A methionine lies amid the helical surface considered here, on the DH domain of human Rho guanine nucleotide exchange factor 38. Its flexible, nonpolar side chain belongs to a hydrophobic patch bordered by amides and charged groups.

Target sequence: KREKIIKELIQTEKDYLNDLELCVREVVQPLRNKKTDRLDVDSLFSNIESVHQISAKLLSLLEEATTDVEPAMQVIGEVFLQIKGPLEDIYKIYCYHHDEAHSILESYEKEEELKEHLSHCIQSLKKIYMQEGKPNLLDMGSLMIKPIQRVMKYPLLLCELRNSTPPSHPDYRALDDAFAAVKDINVNINEL

Starting minibinder, 64 residues: GMDAYDNMFLYFLEEAGASESQRLRDLAEELNLTLFFAYKGGPAKYKDELDSLVRESRAIVDAQ

Predicted structure:
Amino acid sequence: KREKIIKELIQTEKDYLNDLELCVREVVQPLRNKKTDRLDVDSLFSNIESVHQISAKLLSLLEEATTDVEPAMQVIGEVFLQIKGPLEDIYKIYCYHHDEAHSILESYEKEEELKEHLSHCIQSLKKIYMQEGKPNLLDMGSLMIKPIQRVMKYPLLLCELRNSTPPSHPDYRALDDAFAAVKDINVNINEL
Amino acid sequence: GMDAYDNMFLYFLEEAGASESQRLRDLAEELNLTLFFAYKGGPAKYKDELDSLVRESRAIVDAQ
């Protein structure tokens, strides 16, 4: 049970990192390079490149803790404790700006020219999703919410991992602390 | 209050693990995400959705 949850944490972080990479490459970068100056891509996606970087760091630490490491020696909680500061700082910025980003997206979609630019980018990404067998991507808003969905999932996964870890396991105490830390991150994000 | 919904989220997540119920797990995740938006957008707007998620989750727990 514990090993399945660890594999899920790692695999879903890989999937999320791929979503972020595709978003930056197929939407953020092309929108920046368009000659229209009426569309501010940073207002829509905020610090998403930093979100990508911290996800990549998290995945690297998770793989370091698990690759060629016996299950009884794998300590996942400490990974989250190690990066909780940057994790909170980066996700606070992204989540704080989300309501404004959503409002700005709605305003752009009222203007036919801007709507068409956004539609072209998202359609390109949808084709890649289809080719890779990923779940259908509905719209730009669905893309923009993915970091919020991810940061809200960490307490769920850590809670499940702690619950599947015997109290005598070296990871148990660290997982309890890590769960509390990511819950505090979510609370602190909401207080903004 | 919102604390009650947070406590229900944790309860349903534990029950989902004990019963190996993917549906209950999915509902717990949806409850947690809905709580995030309720904190930001105001609890009154999301109350019906939160109550529906709790009601459905409780029905699954009671059936187990």

This methionine, Met152, initially meets Asn32, Leu33 and Phe36 on the binder's second helix. Each mutant alters the binder and is compared with the working design, the best obtained up to that point. All structures and rankings come from computation, and none reflects a measured affinity.

## Arg25→Lys, Glu29→Val and Gly41→Arg

On helix 2, Arg25 forms salt bridges with target Glu8 and Glu160 but sits near the like-charged Lys153. Binder Glu29 pairs with that lysine and touches target Leu156, while Gly41 has no steady partner. The triple mutant ranks far better and becomes the working design.

In a shifted pose, Lys25 keeps the Glu160 bridge without crowding Lys153, Val29 rests against Lys153, and Arg41 pairs with target Asp99. Reduced repulsion and the new ion pair are plausible causes, though the mutations cannot be credited separately.

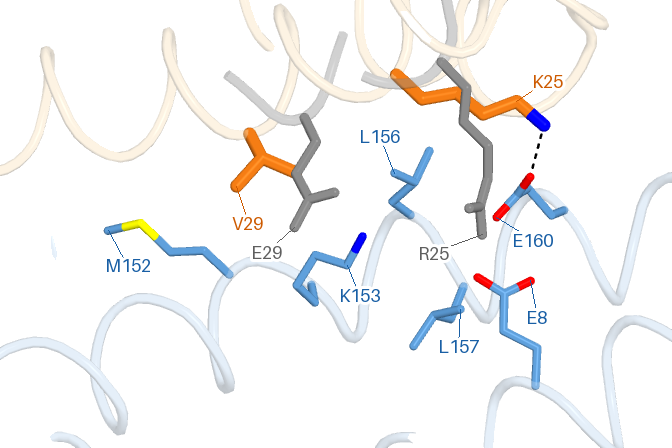
Arg25→Lys and Glu29→Val, with old side chains gray, new ones orange, and target residues including Glu8, Lys153 and Glu160 blue. Throughout, dashed lines are the polar contacts of just the one model drawn; the text goes by what most predictions agree on, which may be fewer bonds.

## Arg41→Lys

Lysine replaces the arginine paired with target Asp99. The ranking hardly moves, and Arg41 stays. Lysine makes the same salt bridge, suggesting that either cation serves.

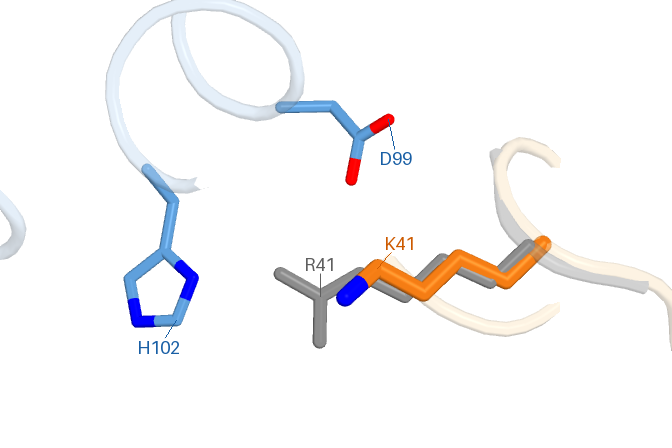
Arg41→Lys beside target Asp99 and His102.

## Leu35→Ile

Leu35, on helix 2, only grazes target Asn190. Its isomer slightly outperforms it in silico and is carried forward. Ile35 makes equally marginal contact, so the interface offers no clear explanation.

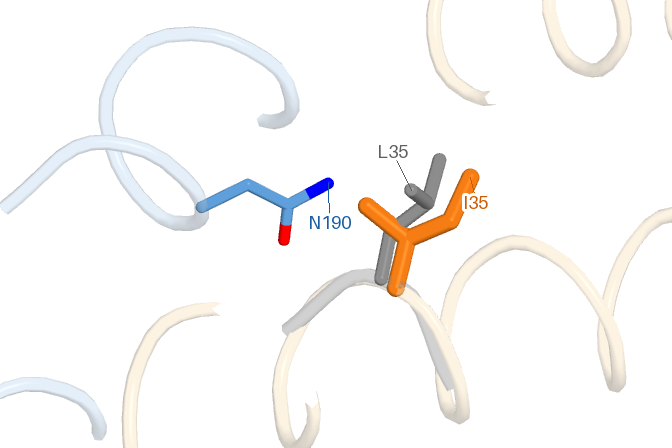
Leu35→Ile near target Asn190.

## Phe9→Trp

Phe9, on helix 1, has no persistent target contact in the working design. Enlarging the ring leaves predicted stability about the same, and phenylalanine is retained. Tryptophan reaches target Asn186, but the added contact apparently counts for little.

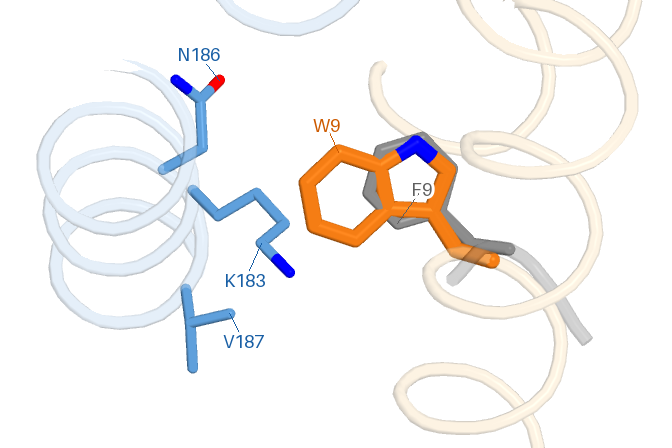
Phe9→Trp with target Lys183, Asn186 and Val187.

## Asp6→Thr

Asp6, on helix 1, holds its negative charge close to target Glu191. Threonine is predicted to stabilize the complex slightly and joins the working design.

Thr6 lies against target Val187. Trading repulsion for a small nonpolar contact probably helps, although binder Asp3 now approaches Glu191.

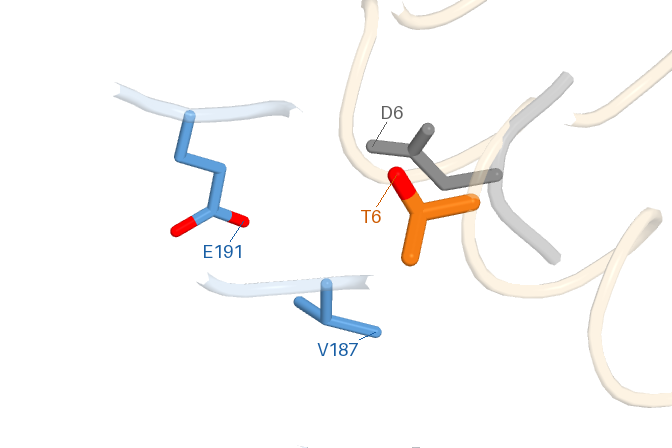
Asp6→Thr beside target Val187 and Glu191.

## Thr6→Ile, Val29→Gln and Phe36→His

Thr6 touches target Val187, Val29 meets target Lys153, and Phe36 nestles among target Cys95, Ile148, Met152, Ile189 and Asn190. Together the mutations rank worse and are set aside.

Ile6 now contacts target Glu191, and Gln29 hydrogen-bonds to the backbone of target Gln149. His36 bonds to Asn190 but loses both isoleucines. Poorer nonpolar packing may outweigh the new hydrogen bonds, but no single mutation can be blamed.

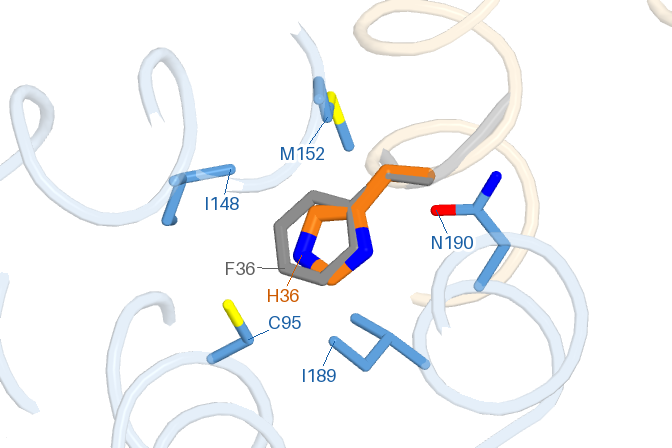
Phe36→His among target Cys95, Ile148, Met152, Ile189 and Asn190.

## Leu13→Trp, Gly17→Leu and Tyr39→Gln

On helix 1, Leu13 fits against target Pro155, Leu156, Phe179 and Lys183, and the Gly17 backbone hydrogen-bonds to target Asn163. On helix 2, Tyr39 covers target Asn190 and Glu191. This mutant underperforms by a wide margin in silico and is dropped.

The pose shifts. Trp13 retains only Leu156, Leu17 meets target Glu160 and forfeits the backbone bond, and Gln39 scarcely reaches Asn190. Added bulk may keep helix 1 from seating closely, though losing the tyrosine could also matter.

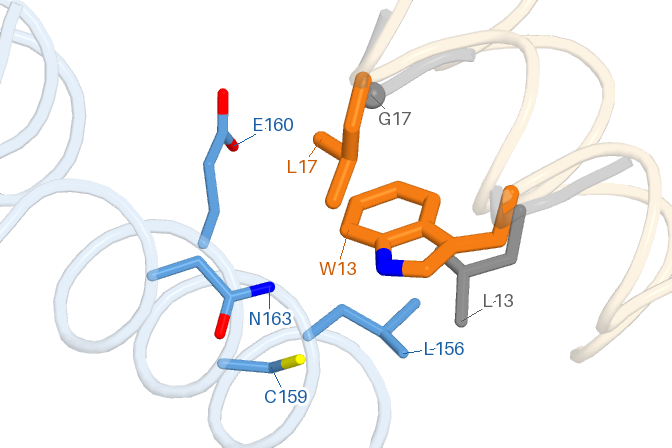
Leu13→Trp and Gly17→Leu near target Leu156, Glu160 and Asn163, with the old binder laid onto the new pose.

## Lys40→His

Lys40, late in helix 2, brushes target Cys95, Tyr96 and Leu192. Histidine ranks about level with it and is not adopted. The new residue hydrogen-bonds to the target backbone at Ile189 and Asn190, perhaps gaining only enough to repay the cost of displacing water.

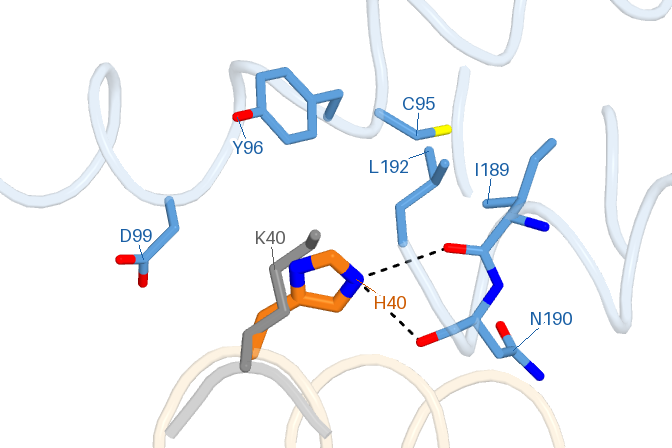
Lys40→His with target Ile189, Asn190 and Leu192.

## Lys40→Arg

The same loosely engaged lysine becomes arginine. No appreciable change is predicted, so Lys40 remains. Arginine bonds to the backbone of target Ile189 and Asn190 and touches Asp99, again suggesting that extra contacts here are worth little.

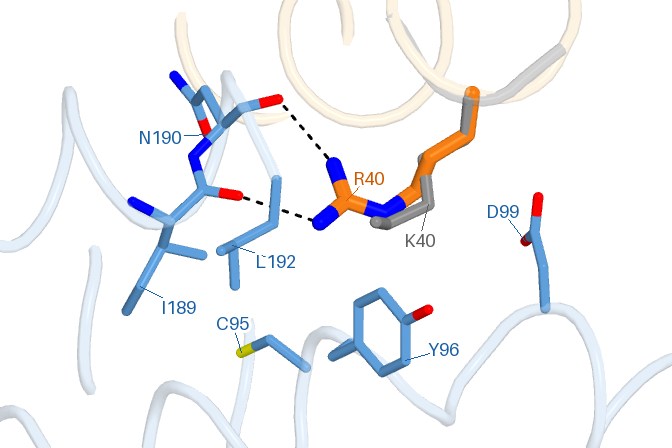
Lys40→Arg with target Asp99, Ile189 and Asn190.

## Asn7→Glu

Asn7, on helix 1, has no regular partner on the target. The mutation is essentially neutral in silico and is left out. Glutamate finds no partner either, which probably explains the indifference.

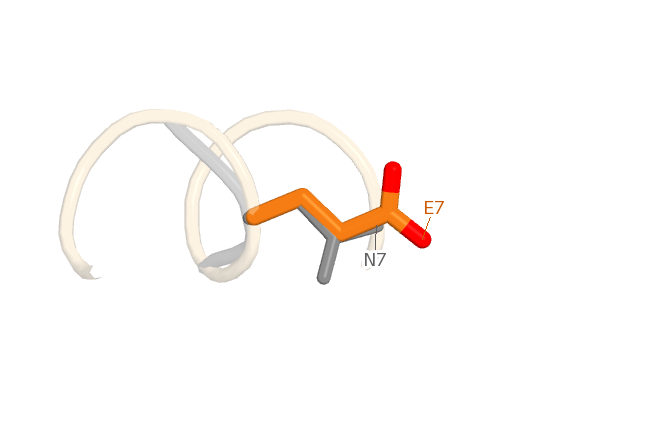
Asn7→Glu, with no target residue close enough to be drawn.

## Val29→Lys

Val29 leans on target Lys153. Lysine in its place is predicted to destabilize the complex, and valine is kept. Although Lys29 reaches target Leu156, it brings a positive charge next to Lys153, making repulsion the likely cause.

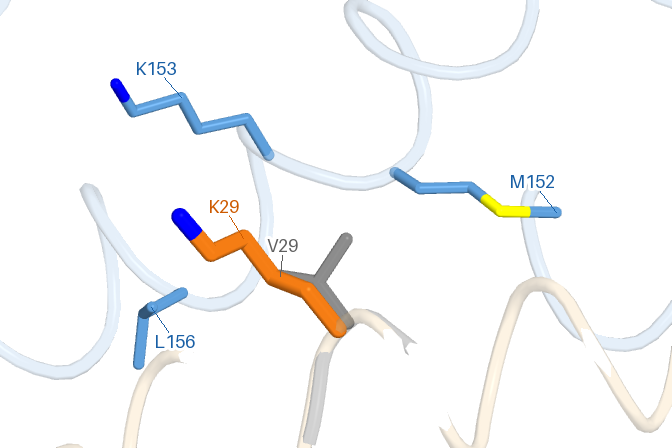
Val29→Lys beside target Met152, Lys153 and Leu156.

## Leu33→Arg

Leu33 spans target Ile145 and Met152. The arginine mutant ranks much the same, leaving the working design unchanged. Arg33 loses Ile145 but holds Met152, where its aliphatic stem may stand in for leucine.

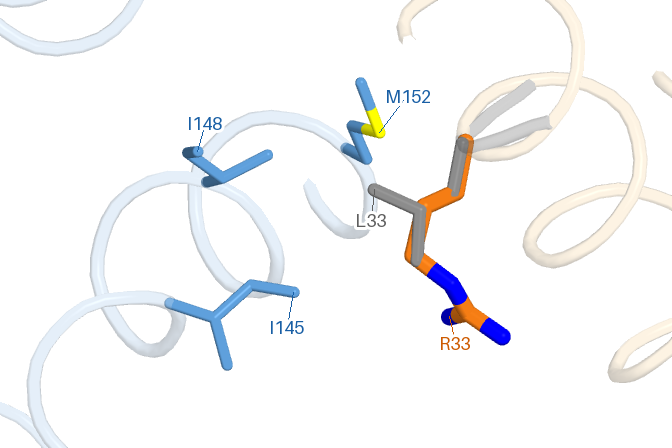
Leu33→Arg with target Ile145, Ile148 and Met152.

## Glu20→Gln

Glu20, in the loop between helices 1 and 2, forms a salt bridge with target Lys1. Removing its charge has little effect on the ranking, and glutamate stays. Gln20 makes no lasting contact, so this peripheral ion pair appears dispensable.

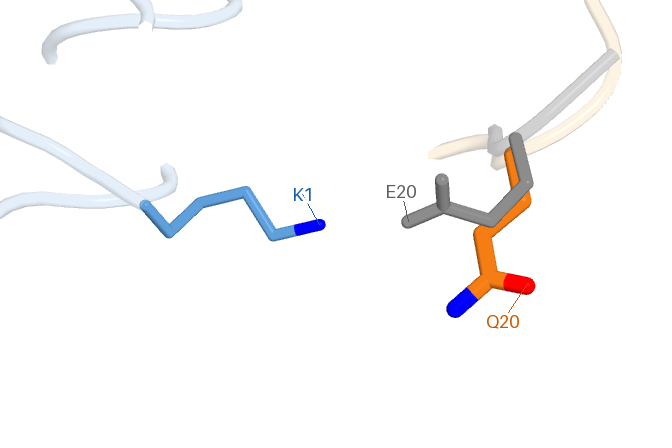
Glu20→Gln near target Lys1.

## Asn32→Met

Asn32 sits against target Met152 while hydrogen-bonding to target Asn186 and Asn190. Methionine underperforms in silico and is rejected.

Met32 touches the same residues and bonds to Asn190 through its backbone, but its side chain cannot replace the amide's hydrogen bonds. That probably contributes, as may the loss of a salt bridge between binder Glu14 and target Lys183.

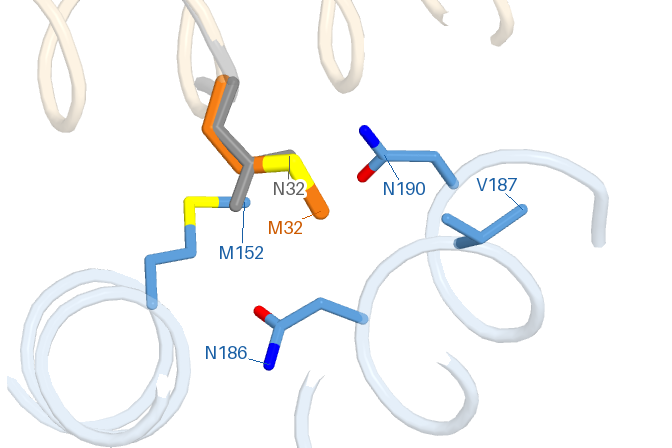
Asn32→Met among target Met152, Asn186 and Asn190.

## Phe36→Asp

A small acid replaces the ring lodged among target Cys95, Ile148, Met152, Ile189 and Asn190. The ranking is nearly unchanged, and Phe36 is retained.

Asp36 keeps only Met152 and Asn190. Binder Lys40 and Arg41 gain contacts nearby and might compensate, but the contacts do not readily explain such tolerance. The result also cautions against blaming His36 alone for the earlier triple mutant.

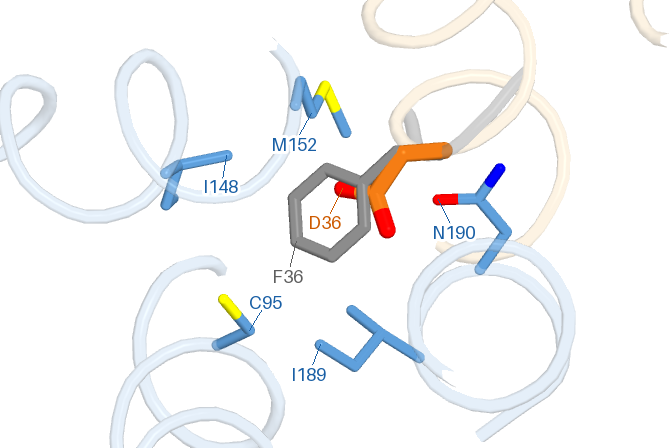
Phe36→Asp among target Cys95, Ile148, Met152, Ile189 and Asn190.

## Asn32→Tyr

Tyrosine replaces the compact amide that links target Met152, Asn186 and Asn190. The mutant ranks worse, so asparagine stays.

Tyr32 hydrogen-bonds to Asn186 but no longer to Asn190. Elsewhere, binder Thr6 leaves target Val187, and Val29 moves from target Lys153 to Met152. As with methionine, a larger side chain seems unable to reproduce asparagine's polar fit.

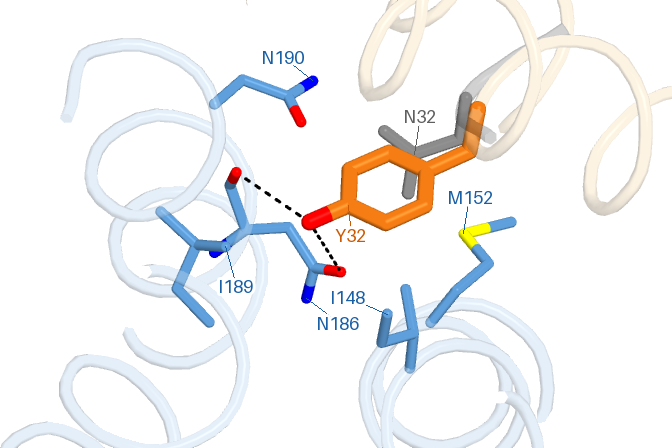
Asn32→Tyr with target Met152, Asn186 and Asn190.

## Lys40→Met

This mutation removes the charge from the lysine that skims target Cys95, Tyr96 and Leu192. Predicted stability holds about steady, and methionine is not taken up. Met40 settles against target His98 and Asp99, reinforcing the impression of a permissive position.

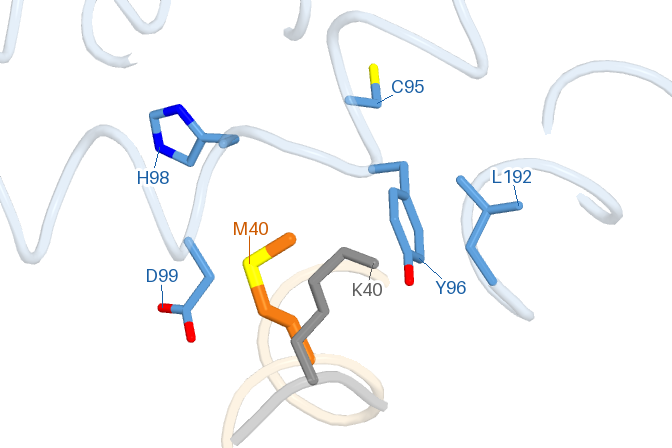
Lys40→Met near target Tyr96, His98 and Asp99.

## Leu13→Met, Asn32→Asp and Phe36→Gly

Leu13 occupies the target patch of Pro155, Leu156, Phe179 and Lys183. Asn32 bonds to target Asn186 and Asn190, and Phe36 lies in the cluster around target Met152. The combination is predicted to destabilize the complex greatly and is discarded.

Met13 loses Lys183, Asp32 loses the hydrogen bond to Asn186, and Gly36 makes almost no contact. Binder Glu14 also parts from Phe179 and Lys183. Losses on both helices may add up, and glycine tends to weaken helices, but the individual effects are unresolved.

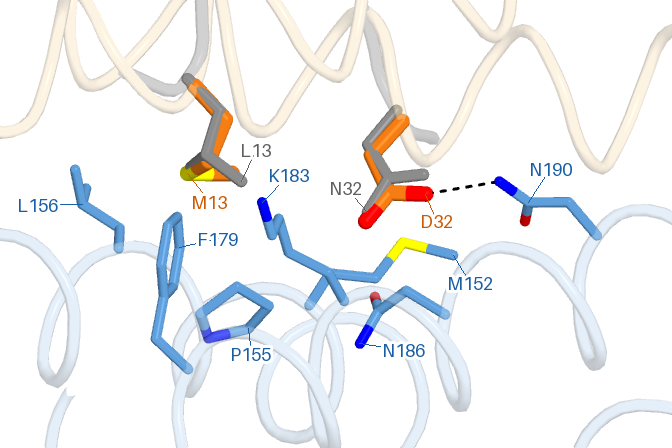
Leu13→Met and Asn32→Asp with target Met152, Leu156, Phe179, Lys183, Asn186 and Asn190.

## What the target favors

The best design carries Asp6→Thr, Arg25→Lys, Glu29→Val, Leu35→Ile and Gly41→Arg. It ranks far better than the start, and its interface is predicted with confidence.

Final sequence: GMDAYTNMFLYFLEEAGASESQRLKDLAVELNLTIFFAYKRGPAKYKDELDSLVRESRAIVDAQ

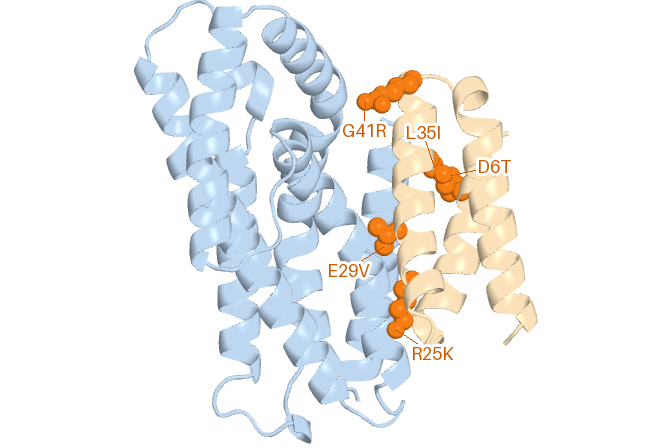
The final complex, with the target pale blue, the binder pale orange and side chains that differ from the start as orange spheres.

On helix 2, the predictions favor a compact amide at binder position 32, resting on target Met152 and bonding to Asn186 and Asn190. They also favor, as a group, cations at 25 and 41 facing target Glu160 and Asp99, with valine at 29 beside target Lys153. On helix 1, neutral threonine at 6 is slightly preferred to an acid near target Glu191. Leucine at 13, against the target's Leu156 and Phe179 patch, and glycine at 17, beside target Asn163, appear worth keeping, although that evidence comes only from combined mutations.

Binder Phe36 packs extensively, yet aspartate is tolerated there, as are the substitutions tried at 7, 9, 20, 33 and 40. The modelled interface disfavors a positive charge at 29, larger side chains at 32, and combinations that disturb the packing of both helices at once.